The target is a DUF2007 domain-containing protein from an Acidobacteriota bacterium.

Target sequence: MVNPEMTPILKTNDQGLLAVIESVLKGAEIPYFIRGAEAASLMPVNATIVVPAQFADAAKALLKETQEVHKSAES

Starting nanobody, numbered sequentially along the chain: QVQLVESGGGLVQAGGSLRLACIASGRTSSIAIMAWFRQAPGKEREFVAAITRRRGNTYYGESVKGRFTISRDNAKNTVYLQMNRLKPEDTAVYFCAAYVRRSSSSDVIGFESFWGQGTQVTVSS

Computed backbone of the complex, before any changes:
């Protein structure tokens, strides 16, 4: 039996950011899981959003598109 | 860093409309996402809407879809929340948030968050 590989794409202890990123990933139809969320509700710890490895590049690209690109001479 | 100031809150009758604004100052070019959250007494803070800086993509919480619209004016470093068909259940303190991407690694993305002080919205029946 082959276990699916999960790739972490974001870590945060900000519950608001988790909700925003969940909405972004749901809108792009990217499956995701949150590790550590139960511990965060009782004792603050970092939560990690993970995605199946086959979606990792798409998820990272989506999150990077939220940021302006400043370098014009990328070679 | 980033400072956020909300405005536009107040008292409105059910079925009415209200427009909130959030003005960002400081290192605003580093902001990746701006969002609205709300918190009613005795409840957890709830995601309302978000907009991405670069592409302007919008995202909404399920309870407000179809009634609220988030928009931006990048020239004024301002985001707006147009709230239509307001219900008493929308009564809350509304907070603006800004998220700055801080990842120095290509593998895991992180954000730093900045928050406004909040503006009260009260919807009377």
């Amino acid at each position: 039996m082959v276990n699916p590989e999960m790739t972490p794409i974001l870590k945060t202890n900000d519950q608001g950011l988790l909700a925003v990123i969940e909405s972004v990933l749901k809108g792009a139809e990217i499956p995701y899981f949150i590790r550590g969320a139960e511990a965060a509700s009782l004792m603050p710890v970092n939560a990690t959003i993970v995605v199946p490895a086959q979606f990792a590049d798409a998820a990272k690209a989506l999150l990077k598109e939220t940021q302006e690109v400043h370098k014009s001479a990328e070679s | 860093q980033v400072q956020l100031v909300e405005s536009g809150g107040g008292l409105v009758q059910a079925g009415g409309s209200l427009r909130l604004a959030c003005i960002a100052s400081g290192r605003t070019s580093s902001i990746a996402i701006m969002a609205w959250f709300r918190q009613a007494p005795g409840k957890e803070r709830e995601f309302v809407a978000a907009i991405t800086r670069r592409r302007g993509n919008t995202y909404y919480g399920e309870s407000v879809k179809g009634r609220f619209t988030i928009s931006r004016d990048n020239a004024k470093n301002t985001v707006y929340l147009q709230m239509n068909r307001l219900k008493p259940e929308d009564t809350a303190v509304y907070f603006c948030a800004a998220y700055v991407r801080r990842s120095s690694s290509s593998d895991v993305i992180g954000f730093e968050s900045f928050w406004g002080q909040g503006t009260q919205v009260t919807v009377s029946s």

All structures and outcomes here are computed predictions, and none has been checked by experiment.

## Variant 1: R53K+V108T

The binder's Arg53, in CDR2, grazes target Thr66, while Val108, in CDR3, rests against target Pro8, Leu10 and Lys11. Carrying R53K+V108T, the binder is predicted to attach about as firmly as the starting design, which remains the reference.

Lys53 forms a salt bridge with target Glu68, and the more polar Thr108 meets target Pro8 and Ile9. The new charge pair may offset the lost packing on Leu10 and Lys11.

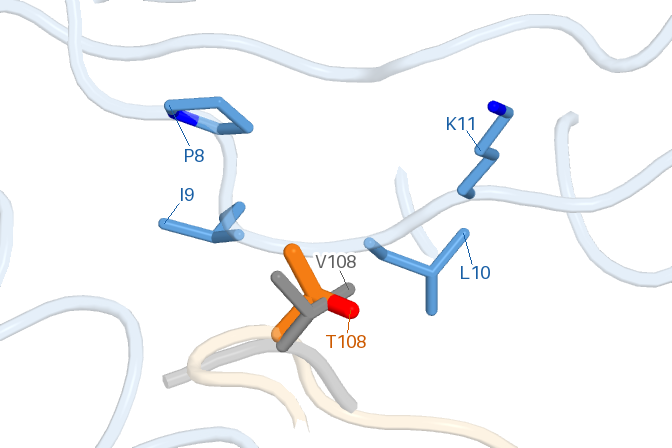
V108T beside target Pro8, Ile9, Leu10 and Lys11, with the old side chain gray, the new one orange and the target blue. The close-ups each come from a single predicted structure, whose polar contacts are dashed; the text counts only contacts that most of the models share.

## Variant 2: T52A+Y99T

Binder Thr52, in CDR2, contacts target Thr66. Tyr99, in CDR3, lies against target Leu17 and hydrogen-bonds to its backbone. The predicted outcome of T52A+Y99T is a loss of binding, so neither mutation is kept.

The variant cannot be placed reliably on the target. Both side chains shrink, which plausibly leaves gaps against the target's helices.

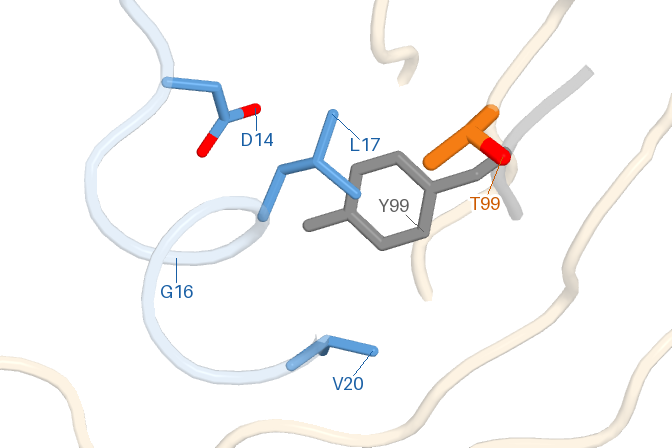
Y99T with target Asp14, Gly16, Leu17 and Val20.

## Variant 3: Y99D+F111R

In the binder's CDR3, Tyr99 and Phe111 both touch target Leu17, and Phe111 also reaches target Leu10. If Y99D+F111R is tested, it should come out behind the reference, which stands.

No dependable binding geometry emerges. Charged groups probably suit this leucine surface poorly, since burying them costs their contact with water.

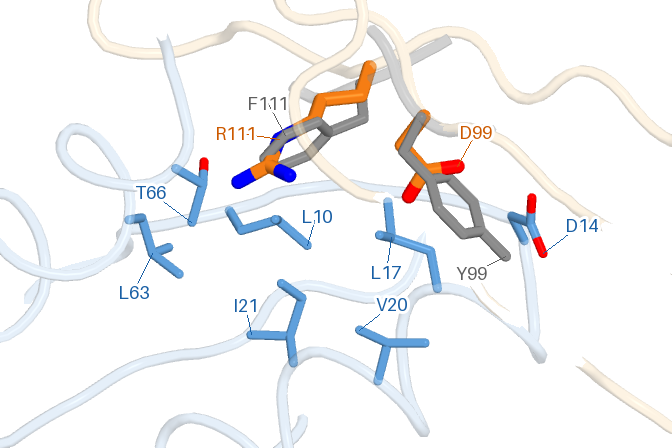
Y99D+F111R laid onto the reference pose, near target Leu10, Asp14, Leu17 and Val20.

## Variant 4: Y99N+F111I

The same binder rings, Tyr99 and Phe111, which cover target Leu17, are now exchanged for uncharged side chains. Per the model, Y99N+F111I probably lowers affinity sharply, and it is dropped.

Its placement is uncertain. Isoleucine remains hydrophobic, so suspicion falls on the small, polar Asn99, though the pair does not separate the two effects.

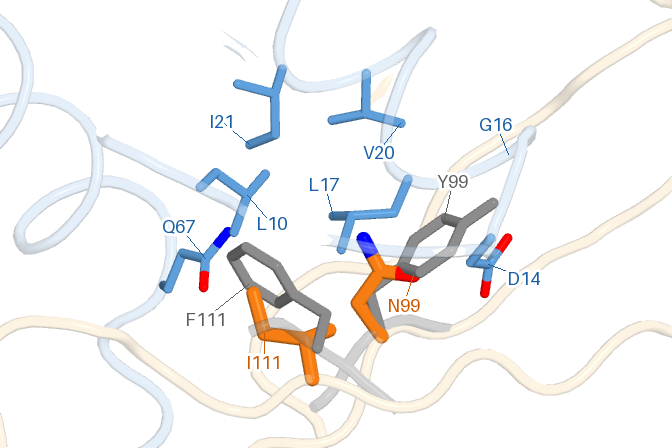
Y99N+F111I among target Leu10, Gly16, Leu17, Val20 and Ile21.

## Variant 5: A32N+Y99R

Binder Ala32, in CDR1, sits against target Thr66, and Tyr99 against target Leu17. The binder with A32N+Y99R is expected to bind less avidly than the reference and is set aside.

The model cannot settle on a complex. Arginine would bring charge to a nonpolar patch, while asparagine may crowd the space alanine occupies.

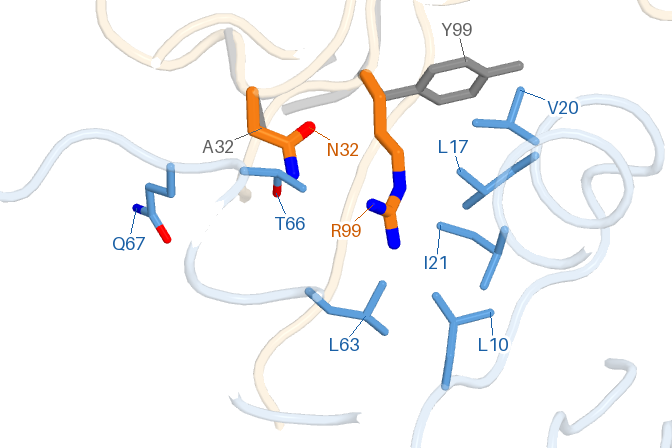
A32N+Y99R overlaid on the reference pose, with target Leu17, Val20, Thr66 and Gln67.

## Variant 6: A32H+Y99S

The binder is altered by A32H+Y99S, again where Ala32 meets target Thr66 and Tyr99 meets target Leu17. Its predicted grip is thereby loosened, and the reference is unchanged.

There are no trustworthy new contacts to read. Serine is likely too short to cover Leu17, and histidine may be too bulky at position 32.

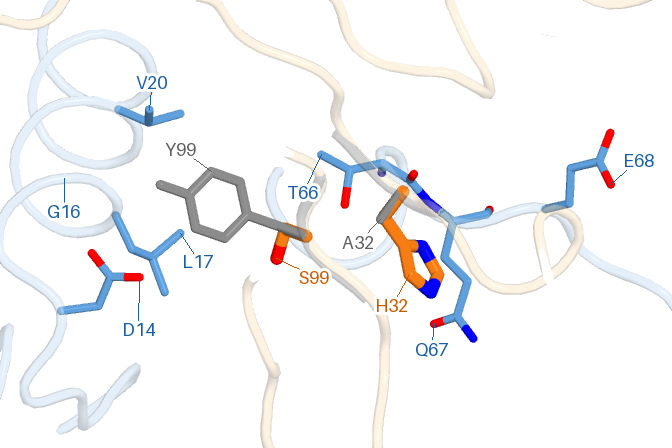
A32H+Y99S on the reference pose, beside target Leu17, Val20, Thr66 and Gln67.

## Variant 7: R53L+V108I

Binder Arg53 only brushes target Thr66, whereas Val108 lies along the target strand at Pro8 and Leu10, next to Lys11. Carrying R53L+V108I, the binder is predicted to attach more firmly, and this becomes the reference.

Leu53 skims target His70, Ile108 contacts target Leu10 and Lys11, and the binding pose shifts. Binder Arg55 gains a salt bridge to target Glu68, and framework Asn74 reaches target His70. Binder Ala32 moves to target Gln67 as it and Ile33 leave Thr66, and Phe111 leaves target Leu10. The benefit may come from this reseating rather than from either side chain's own contacts.

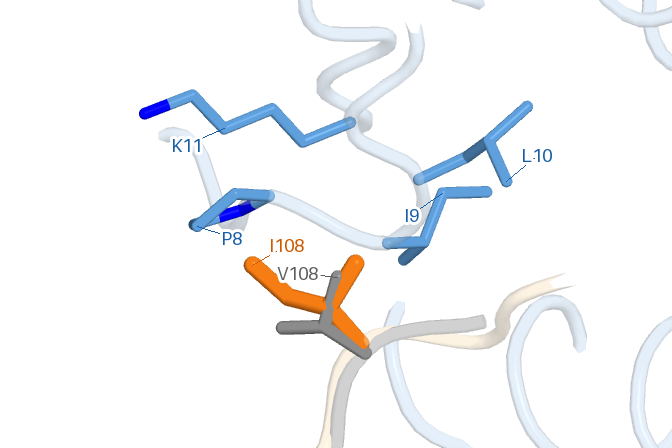
V108I alongside target Pro8, Ile9, Leu10 and Lys11.

## Variant 8: A32R+I109V

Binder Ala32 now touches target Gln67. Ile109, in CDR3, contacts target Leu63 and Gln67 and makes a backbone-to-backbone hydrogen bond with target Ile9. The computed outcome of A32R+I109V is a loss of binding, and the pair is discarded.

The docking is too uncertain to interpret. Valine removes just one carbon, so the much larger arginine is the likelier disturbance.

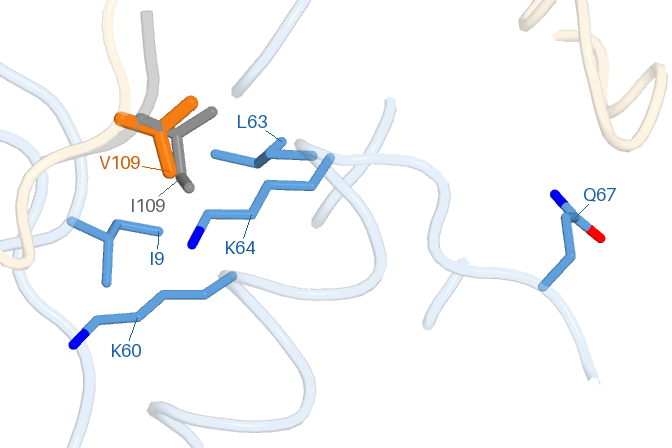
I109V near target Ile9, Lys60, Leu63, Lys64 and Gln67.

## Variant 9: F111L+S113A

Binder Phe111 lies against target Leu17 and Gln67, and Ser113, also in CDR3, hydrogen-bonds to target Asp14. If F111L+S113A is tested, it should come out ahead of the reference, so both mutations are carried forward.

Leu111 keeps the same partners, while Ala113 gives up the hydrogen bond. Binder Ile33 regains target Thr66, and Ile108 picks up target Ile9. A smaller hydrophobic side chain at 111 may let the loops seat better.

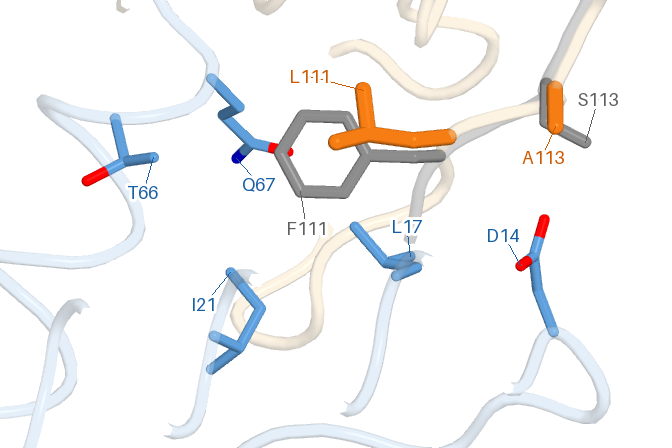
F111L+S113A with target Asp14, Leu17, Ile21, Thr66 and Gln67.

## Variant 10: A32R+I109V

This pair returns on the updated reference, where binder Ala32 contacts target Gln67 and Ile109 contacts target Leu63 and Gln67. Per the model, A32R+I109V probably lowers affinity greatly, and it is not adopted.

Arg32 hydrogen-bonds to the backbone of target Gln67 and touches Glu68, while Val109 adds target Leu10 and Leu17. However, binder Arg54 loses target Val69, Arg55 its salt bridge to target Glu68, and Asn74 its hold on target His70. Arg32 may displace the target's C-terminal loop, costing more than it gains locally.

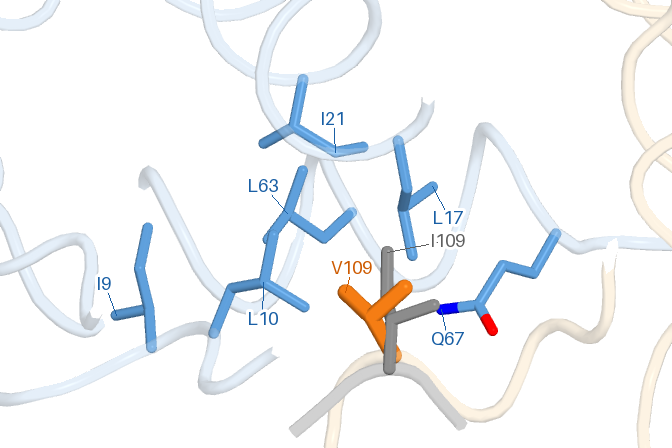
I109V among target Leu10, Leu17, Ile21, Leu63 and Gln67.

## Variant 11: A32R+G110D

Binder Ala32 rests on target Gln67, which Gly110 in CDR3 lightly touches. The binder with A32R+G110D is expected to bind far less avidly than the reference, which is retained.

No reliable complex is found. Both mutations put charged bulk where there was little or no side chain, possibly crowding Gln67.

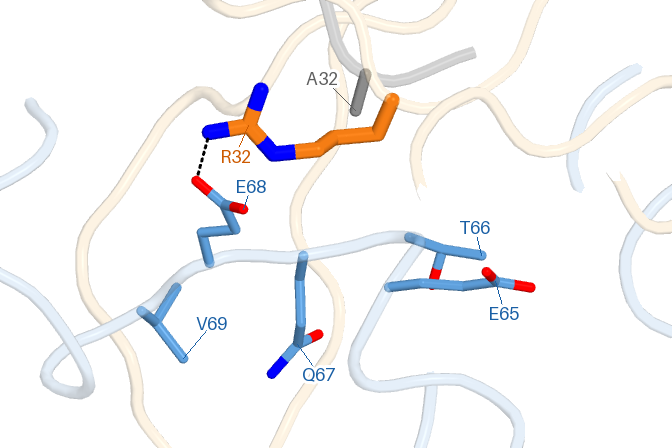
A32R beside target Glu65, Thr66, Gln67, Glu68 and Val69.

## Variant 12: A32H+Y99H

The binder is altered by A32H+Y99H, replacing the alanine next to target Gln67 and the tyrosine bonded to the backbone of target Leu17. Its modelled grip is thereby loosened considerably, and neither histidine stays.

The binding arrangement is unresolved. Histidine's smaller, more polar ring may be a poor substitute at 99, although His32 could also be responsible.

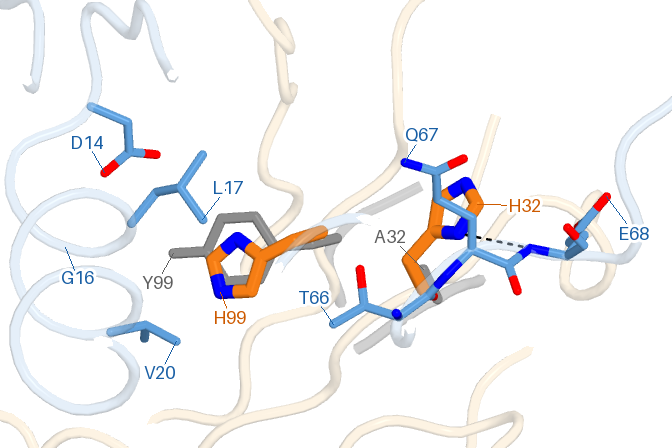
A32H+Y99H with target Gly16, Leu17, Val20, Thr66 and Gln67.

## Variant 13: Y99K+R101L

Binder Tyr99 covers target Leu17, and Arg101, also in CDR3, leans on target Gln67 and Val69. Carrying Y99K+R101L, the binder is predicted to attach much less firmly, so the reference holds.

The model offers no credible placement. A lysine charge against Leu17 is a plausible cause, and the effect of Leu101 remains unknown.

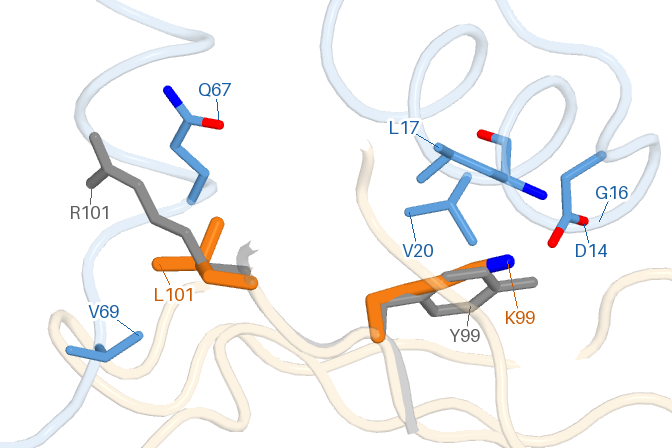
Y99K+R101L superimposed on the reference pose, near target Leu17, Val20, Gln67 and Val69.

## Variant 14: A32Y+Y99M

Once more, the mutations fall on binder Ala32, at target Gln67, and Tyr99, at target Leu17. The predicted outcome of A32Y+Y99M is a large loss of binding, and the variant is dropped.

Its contacts cannot be assigned with confidence. Methionine is hydrophobic but lacks a flat, rigid face, and tyrosine may simply overfill position 32.

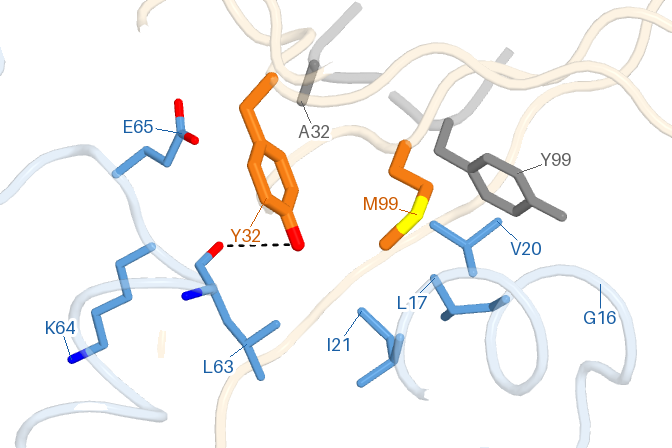
A32Y+Y99M with target Gly16, Leu17, Val20, Leu63 and Glu65.

## Variant 15: Y99F+A113S

Binder Tyr99 both touches and hydrogen-bonds to target Leu17, while Ala113 makes only glancing contact with target Asp14. If Y99F+A113S is tested, it should come out ahead of the reference, which it replaces.

Phe99 spreads across target Gly16, Leu17 and Val20, and Ser113 restores the hydrogen bond to Asp14. In the binder's framework, Phe37 gains target Ala19 and Val20, and Trp115 gains target Gly16, though Ile108 loses target Leu10. This suggests that the ring at 99 matters more than its hydroxyl, but the serine may share the credit.

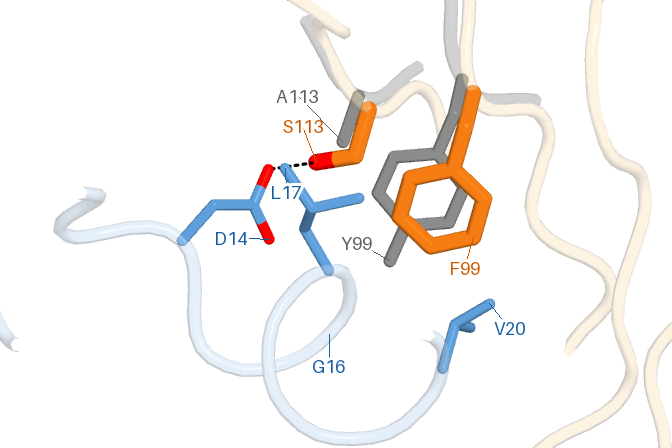
Y99F+A113S against target Asp14, Gly16, Leu17 and Val20.

## Variant 16: I31L+I109L

Binder Ile31, in CDR1, grazes target Val69 and His70, and Ile109 contacts target Leu10, Leu63 and Gln67. Per the model, I31L+I109L probably leaves affinity about the same, so both isoleucines stay.

Leu31 makes a backbone-to-backbone hydrogen bond with target His70, while Leu109 keeps only target Leu10. The gain and the loss may cancel.

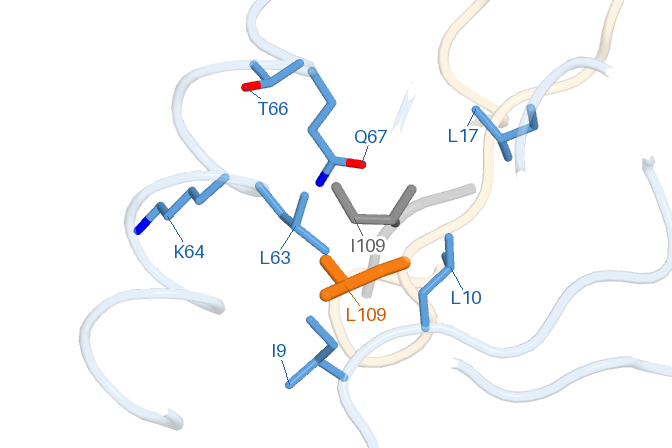
I109L near target Leu10, Leu17, Leu63 and Gln67.

## Variant 17: S29H+I109V

Binder Ser29, in CDR1, just reaches target Val69, and Ile109 still lies against target Leu10, Leu63 and Gln67. The binder with S29H+I109V is expected to bind more avidly than the reference, and both mutations are kept.

His29 rests on target Lys71, and Val109 nestles among target Leu10, Leu17, Ile21 and Leu63. Binder Ile108 adds contact with target Lys60 and a backbone hydrogen bond to target Gln67. Compact valine may fit this hydrophobic pocket better, though His29 could contribute. Its acceptance here points to A32R as the likely problem in variants 8 and 10.

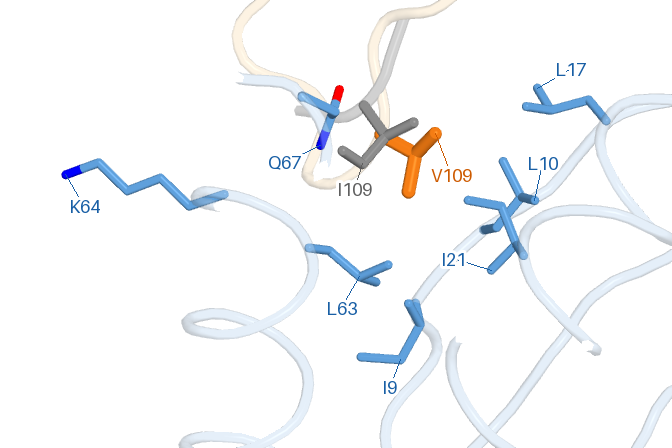
I109V surrounded by target Leu10, Leu17, Ile21, Leu63 and Gln67.

## What the predictions favor

Variant 17 is the best design overall. It differs from the start by S29H+R53L+Y99F+V108I+I109V+F111L and is predicted to bind far better, with a confidently modelled interface.

Final sequence: QVQLVESGGGLVQAGGSLRLACIASGRTHSIAIMAWFRQAPGKEREFVAAITLRRGNTYYGESVKGRFTISRDNAKNTVYLQMNRLKPEDTAVYFCAAFVRRSSSSDIVGLESFWGQGTQVTVSS

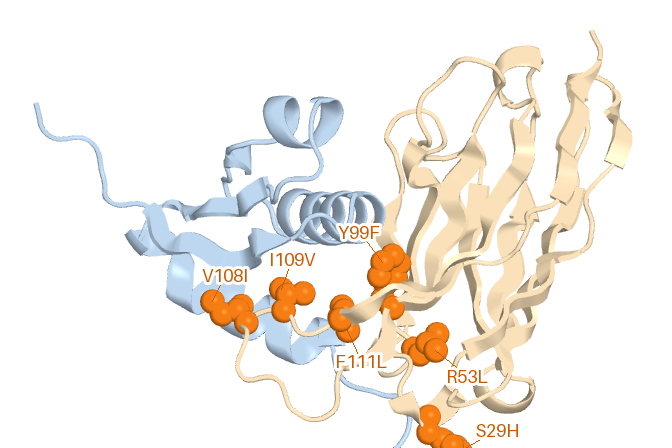
The whole final complex, with the target pale blue, the binder pale orange and side chains that differ from the start as orange spheres.

The predictions favor hydrophobic cover for the target helix from Gly16 to Val24, supplied by binder Phe99 and Leu111 together with Ile33, Phe37, Phe47, Tyr59 and Trp115. Binder Ile108 and Val109, both branched and nonpolar, suit the adjoining surface around target Ile9, Leu10 and Leu63.

Polar contacts lie at the edges. Binder Arg55 pairs with target Glu65 and Glu68, Asn74 bonds to target His70, and the backbone at 108 and 110 bonds to target Gln67. Binder Ser113 bonds to target Asp14, although improved variants occur with and without it.

Because mutations came in pairs, individual preferences remain inferences. The results favor phenylalanine or tyrosine at binder position 99 and a small alanine at 32, since every variant with anything else at either site fared worse. They argue against charged side chains facing target Leu17 and against added bulk beside target Thr66 and Gln67.